Side-chain substitutions in a minibinder against Paenibacillus Spo0E

The starting design is an 83-residue helical minibinder directed at the sporulation protein Spo0E from Paenibacillus.

Target sequence: MLLVPGSFDLQSSISLEIEKLRERLVSLGIRFGLMHPEVQECSRQLDELLLQYYEIVRHHKNNPS

Starting design: SVEEIKRKIRENIEELKEIIREKLLENPPPPVFGELTVIATLAKEVGLFDEVAEEFKELLRENYGSEKYLEIAEALFERIRNR

Backbone model:
Amino acid sequence: MLLVPGSFDLQSSISLEIEKLRERLVSLGIRFGLMHPEVQECSRQLDELLLQYYEIVRHHKNNPS
Amino acid sequence: SVEEIKRKIRENIEELKEIIREKLLENPPPPVFGELTVIATLAKEVGLFDEVAEEFKELLRENYGSEKYLEIAEALFERIRNR
């Protein structure tokens, strides 16, 4: 069974972005405080990526190809 | 001083708890994984990680009807714990 090419690359790409956003969020939060607009925006972006990553990982786990 | 830094970190943790509680009252409640990332990272710095992680898992369990968000939060805490 062949993997869908874009879905495998997408999982790795999102995981890398998650790690970059985590580092940025902690750095910004320490420097500017949690209520700063850039910190809140970074937090929202991380939320979205974690939800996407979770769905990709669940799908591959349940339907390994 | 180290004591002043730790005190500010504990204050930030309490502020984060209030932010998260307020967001969980929205309809529908938004994800709060960014806030959990920051609070767990800060808690680790002051030796409070396990207490904070357990407190927030219970809070999420009480306020979300979806096991998906709890599963994501648990995975997130384990990533932070292991760094």
């Amino acid at each position: 069974m062949l993997l869908v090419p874009g879905s495998f690359d997408l999982q790795s790409s999102i995981s890398l972005e998650i790690e970059k956003l985590r580092e940025r969020l902690v750095s910004l939060g320490i420097r500017f405080g949690l209520m700063h607009p850039e910190v809140q925006e970074c937090s929202r972006q991380l939320d979205e990526l974690l939800l996407q990553y979770y769905e990709i990982v669940r799908h591959h786990k349940n339907n390994p190809s | 001083s180290v004591e002043e830094i730790k005190r500010k970190i504990r204050e930030n943790i309490e502020e984060l708890k209030e932010i998260i509680r307020e967001k969980l009252l929205e309809n529908p409640p938004p994800p709060v994984f960014g806030e959990l990332t920051v609070i767990a990272t800060l808690a680790k710095e002051v030796g409070l990680f396990d207490e904070v992680a357990e407190e927030f898992k219970e809070l999420l369990r009480e306020n979300y009807g979806s096991e998906k968000y709890l599963e994501i939060a648990e995975a997130l805490f384990e990533r932070i714990r292991n760094r």

All structures and binding changes described here are computed predictions, not experimental observations.

Binder helix 1 lies against the target loop bearing L34 and M35. Helix 2 and the loop before it cross the target's helices, with binder F33 beside target D47, L50 and L51. Helix 4 runs past target Y54 and ends near target E19 and R22. Each mutant is made from the running best, initially the starting design.

1. The first mutant combines L16I and V32Q. Binder L16 rests against target L34, while V32 grazes target D47. This binder is predicted to bind more weakly than the running best. Its position on the target is uncertain, so contacts cannot explain the loss.

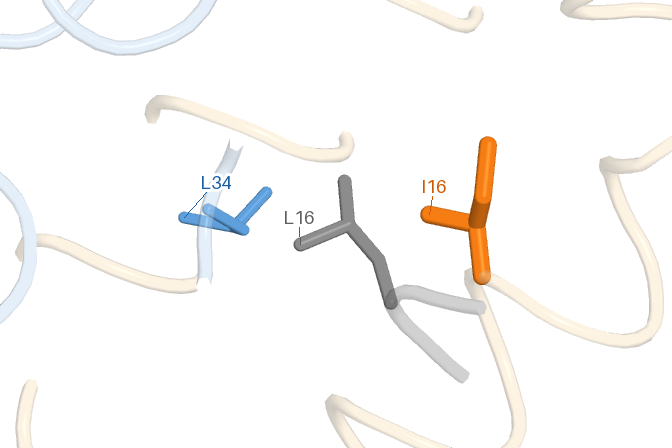
L16I near target L34, overlaid on the earlier design's pose, with the old side chain gray, the new one orange and target residues blue. Here and below, any dashes link polar atoms that lie close in one sampled model; the discussion ignores those that don't recur across predictions.

2. A75K changes a position without steady target contact, and R83Q replaces an arginine that pairs with target E19 but sits near the like-charged target R22. For this variant, predicted affinity rises, and both substitutions are carried forward. Q83 hydrogen-bonds to both target residues, plausibly keeping polar contact without the repulsion. K75 leans on target Y54, although it approaches positive target K61, and binder E71 loses its hydrogen bond to that tyrosine. Either substitution could supply the gain.

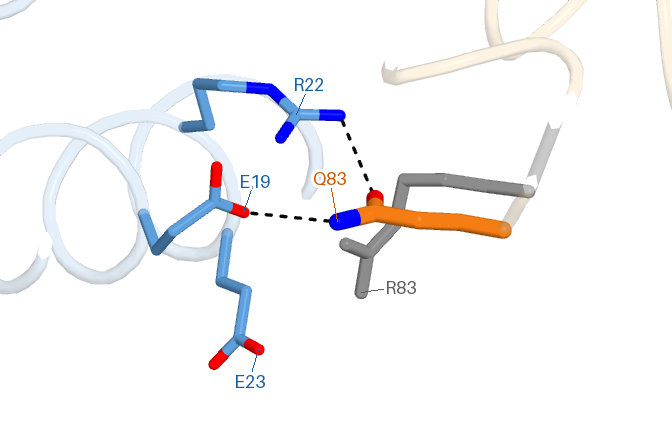
R83Q with target E19, R22 and E23.

3. G34I alters a glycine whose backbone hydrogen-bonds to target D47, and K75F replaces the lysine against target Y54. The mutant should bind much less avidly than the running best. No reliable pose emerges. Isoleucine may crowd a close backbone approach, though K75F could also contribute.

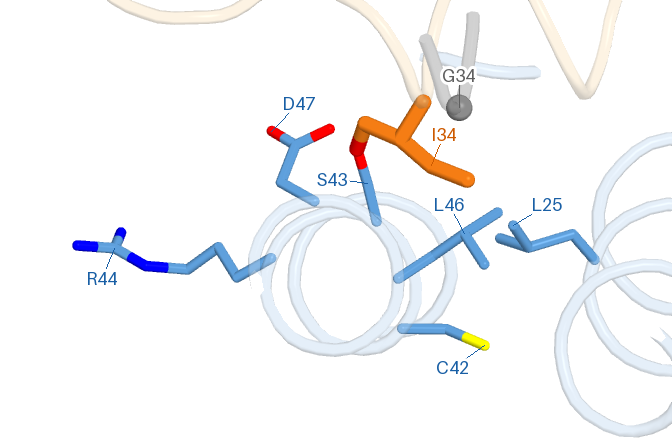
G34I among target L25, S43, L46 and D47.

4. Next come F33V and I72L. Binder F33 contacts target D47, L50 and L51 and bonds to the aspartate through its backbone, while I72 meets target L51 and Y54. Together, the substitutions yield a far looser predicted binder, which cannot be placed with confidence. Both remain nonpolar, suggesting that this patch needs the right size and shape as well.

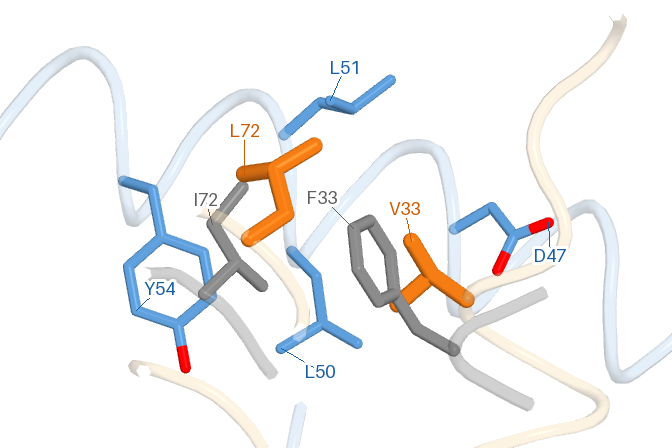
F33V and I72L with target D47, L50, L51 and Y54.

5. E35R accompanies I72L, which again changes the contact with target L51 and Y54. Binder E35 touches target L34 and hydrogen-bonds to target S43, near negative target D47. Predicted binding is much weaker than for the running best, and the pose is unresolved. Reversing the charge might seem helpful, but any benefit is apparently outweighed by arginine's bulk or by I72L.

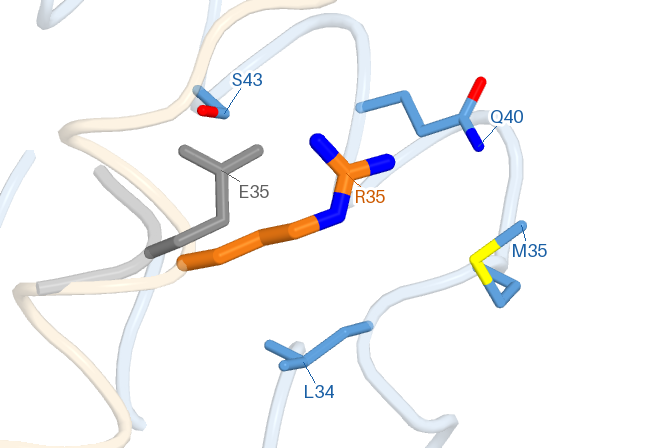
E35R with target L34, M35, Q40 and S43.

6. F33V removes the ring beside target L50 and L51, while Q83E puts a charge on the hydrogen-bond partner of target E19 and R22. Predicted affinity falls sharply, with no dependable pose. Valine may underfill the patch, and glutamate may repel target E19.

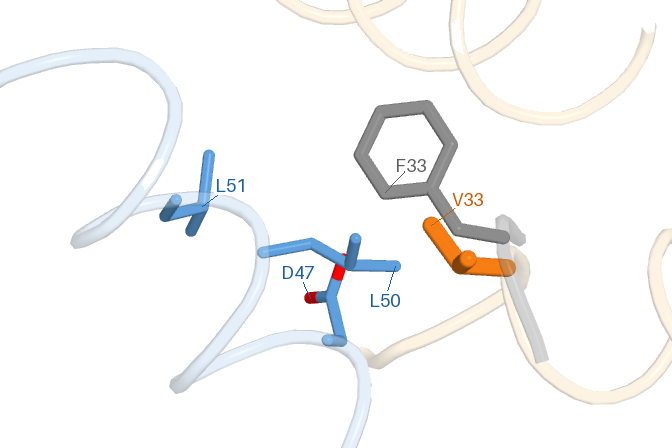
F33V with target D47, L50 and L51.

7. P31S and T37A affect a proline against target D47 and a threonine against target R22 and L46. This mutant should bind less avidly than the running best. Its placement is doubtful, but serine could loosen the binder's loop, and alanine offers less contact surface.

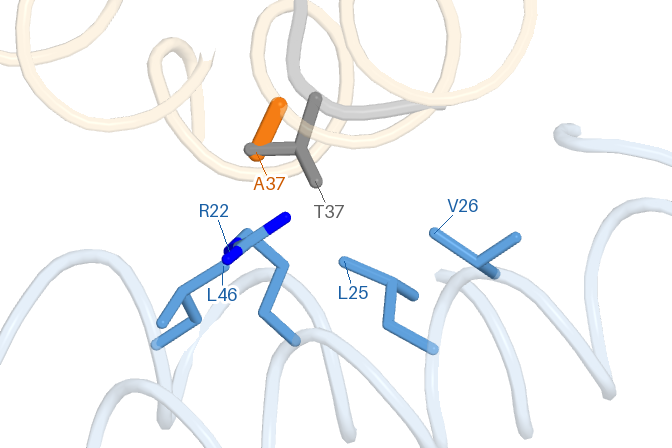
T37A with target R22, L25, V26 and L46.

8. F33E and I72E change the residues covering target L50, L51 and Y54. Applied to this binder, they yield a far looser predicted complex with no settled pose. Burying carboxylates against leucines is probably costly, particularly beside acidic target D47.

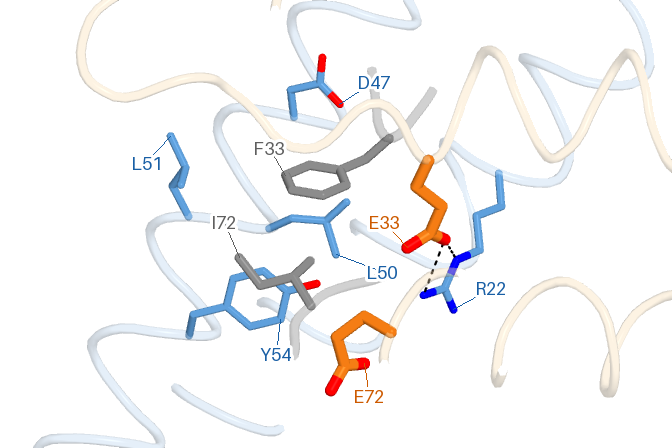
F33E and I72E with target D47, L50, L51 and Y54.

9. L76I changes a residue that only brushes target R22 and Y54, and Q83W replaces the amide bonded to target E19 and R22. This binder is expected to bind more weakly than the running best. The pose is uncertain, although tryptophan is unlikely to reproduce glutamine's pairing of donor and acceptor.

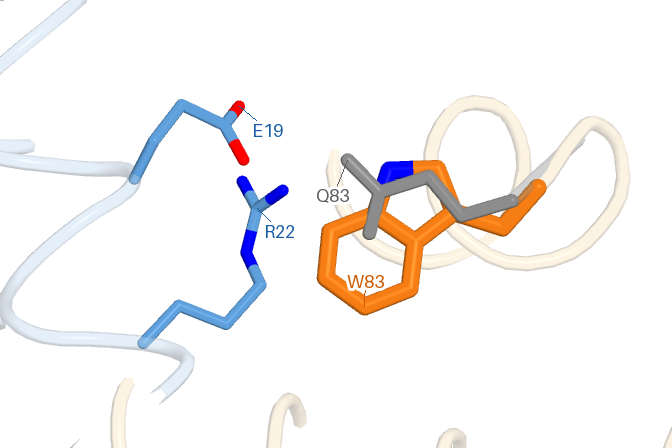
Q83W with target E19 and R22.

10. F33M alters the contact with target L50 and L51, and K68N replaces a lysine salt-bridged to target E55 and near target R58. For this variant, predicted affinity drops steeply, and no credible pose is found. Methionine lacks the flat ring and asparagine the charge, so either could be responsible.

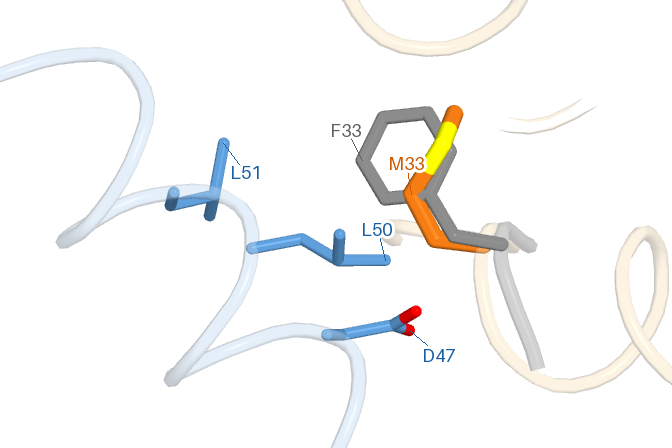
F33M with target D47, L50 and L51.

11. F33Y adds a hydroxyl to the ring beside target L50 and L51, while E71D shortens a residue skimming target R58 and K61. The mutant should bind less avidly than the running best. Its geometry is unreliable, but the hydroxyl may fit poorly among leucines.

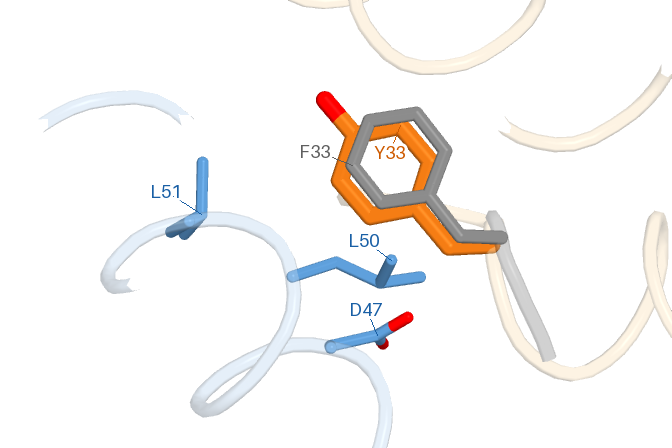
F33Y with target D47, L50 and L51.

12. P31M replaces the proline against target D47, and I80V trims a marginal contact with target R22. These substitutions yield a looser predicted binder without a clear pose. As with P31S, lost loop rigidity is a possible cause, though neither is tested alone.

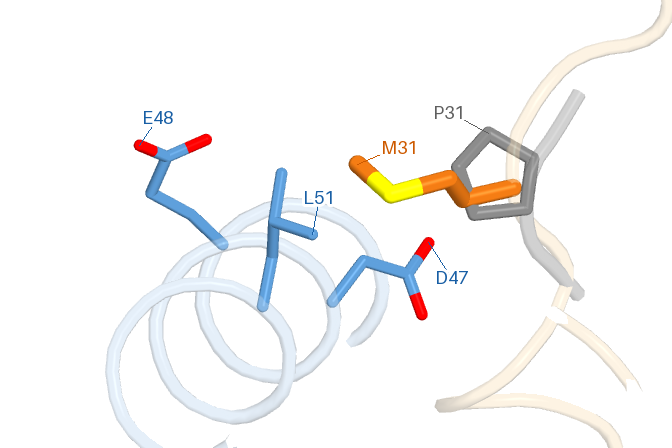
P31M with target D47, E48 and L51.

13. K8L changes a residue with no lasting target contact, and V32L one that grazes target D47. This binder is predicted to bind more strongly and becomes the running best. L8 makes no steady contact either, but the L32 backbone now hydrogen-bonds to target D47. Binder N12 and E15 engage target L34, with E15 bonding to its backbone. Meanwhile, binder L16 leaves target L34, F33 leaves target L51, and K23 loses its hydrogen bond to target Q40. The gain may reflect a reseating of the binder.

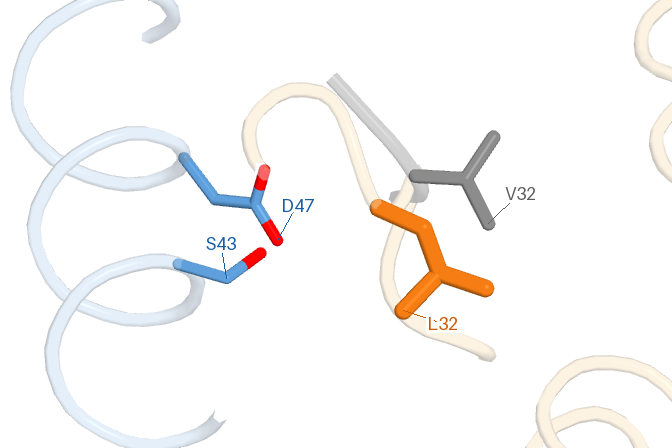
V32L with target S43 and D47.

14. F33L and K68R alter the ring against target D47 and L50 and the lysine touching target Y54 and E55. Predicted affinity falls relative to the running best. L33 keeps the backbone bond and meets target L50 and L51, while R68 keeps the salt bridge but leaves target Y54. Binder E71 also loses its bond to that tyrosine, the G34 backbone switches from target S43 to D47, and binder E35 nears that like-charged aspartate. A poorer overall fit seems likely.

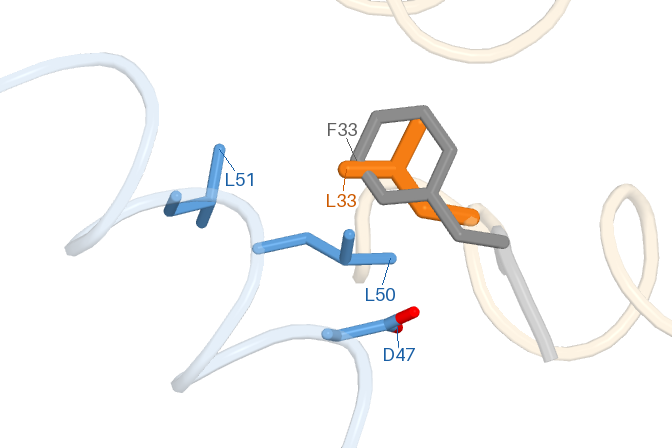
F33L with target D47, L50 and L51.

15. E35D shortens the residue contacting target L34 and S43, while R79M replaces an arginine bonded to target S15 and E19. The mutant should bind far less avidly than the running best. D35 bonds to target Q40 and, through backbone, to target S43, but it leaves target L34, as do binder N12 and E15. M79 makes only glancing contacts. Release of the target loop, with no polar partner for position 79, may explain the loss.

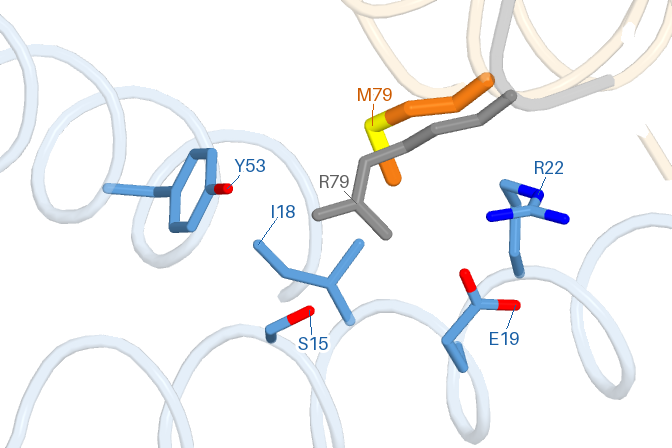
R79M with target S15, I18, E19 and R22.

16. N12L changes a residue against target L34, and R79E reverses the charge facing target S15 and E19. The pair yields a tighter predicted binder and is carried forward. L12 keeps the contact, probably as a better match for a leucine. E79 exchanges its old partners for a salt bridge with target R22, while binder Q83 loses its hydrogen bonds to target E19 and R22. The two contributions cannot be separated.

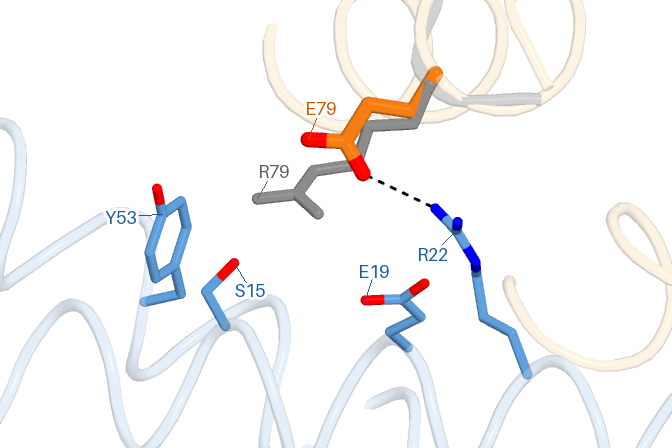
R79E with target S15, E19, R22 and Y53.

17. L24G affects a residue without steady target contact, and L42V shortens one resting on target I30. Predicted binding is much weaker than for the running best, with no trustworthy pose. Glycine may destabilize helix 1, and valine may fall short of target I30.

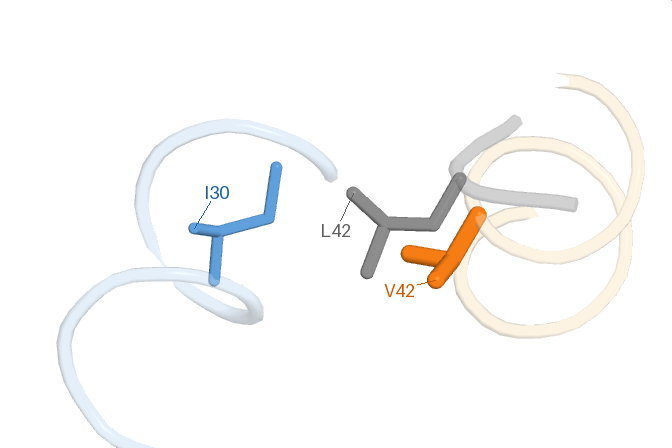
L42V with target I30.

18. I19L alters a contact with target L34 and M35, and K23L replaces a lysine that now only skirts target Q40. Predicted affinity falls sharply. L19 retains its partners, L23 has no steady contact, and binder I72 leaves target L50. These modest changes do not readily explain so large a loss.

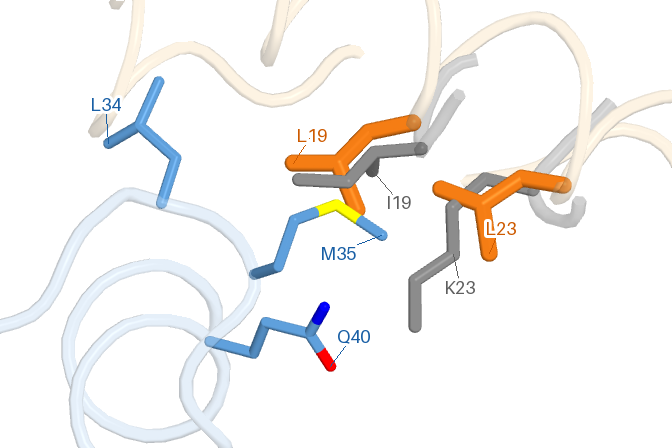
I19L and K23L with target L34, M35 and Q40.

The best design overall is mutant 16, carrying K8L, N12L, V32L, A75K, R79E and R83Q. Its interface is modelled with confidence, and it is predicted to bind far better than the starting design.

Final design: SVEEIKRLIRELIEELKEIIREKLLENPPPPLFGELTVIATLAKEVGLFDEVAEEFKELLRENYGSEKYLEIAEKLFEEIRNQ

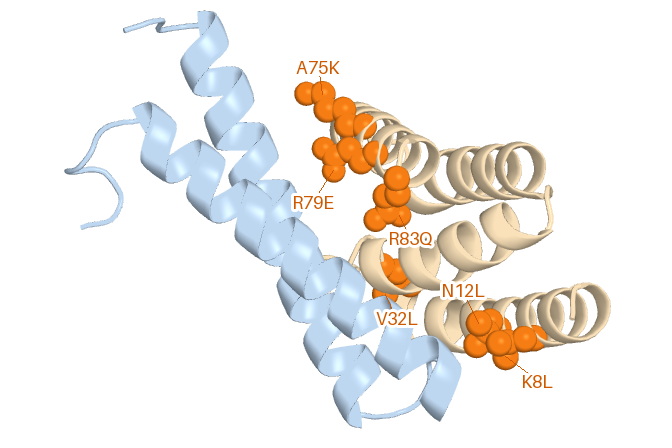
The final complex, with the target pale blue, the binder pale orange and side chains differing from the start as orange spheres.

The predictions favor close nonpolar cover on both sides of the site. Binder L12, I19, V38 and I39 surround target L34, with L42 on target I30, while F33, Y69 and I72 cover target L50, L51 and Y54. Between these patches, the favored design keeps P31 and G34 and bonds to target D47 through the backbone of L32 and F33. Its polar anchors are glutamates at binder positions 15, 35, 71 and 79, meeting the target's L34 backbone, S43, Y54 and R22 respectively, and a lysine at 68 for target E55.

Because substitutions come in pairs, individual preferences remain inferences. The most consistent is for phenylalanine at binder position 33, since every mutant replacing it is predicted to bind less well. The predictions also argue against charge on the leucine patch, bulk at binder position 34, loss of P31, and even conservative changes to binder I19, E35, L42 and I72.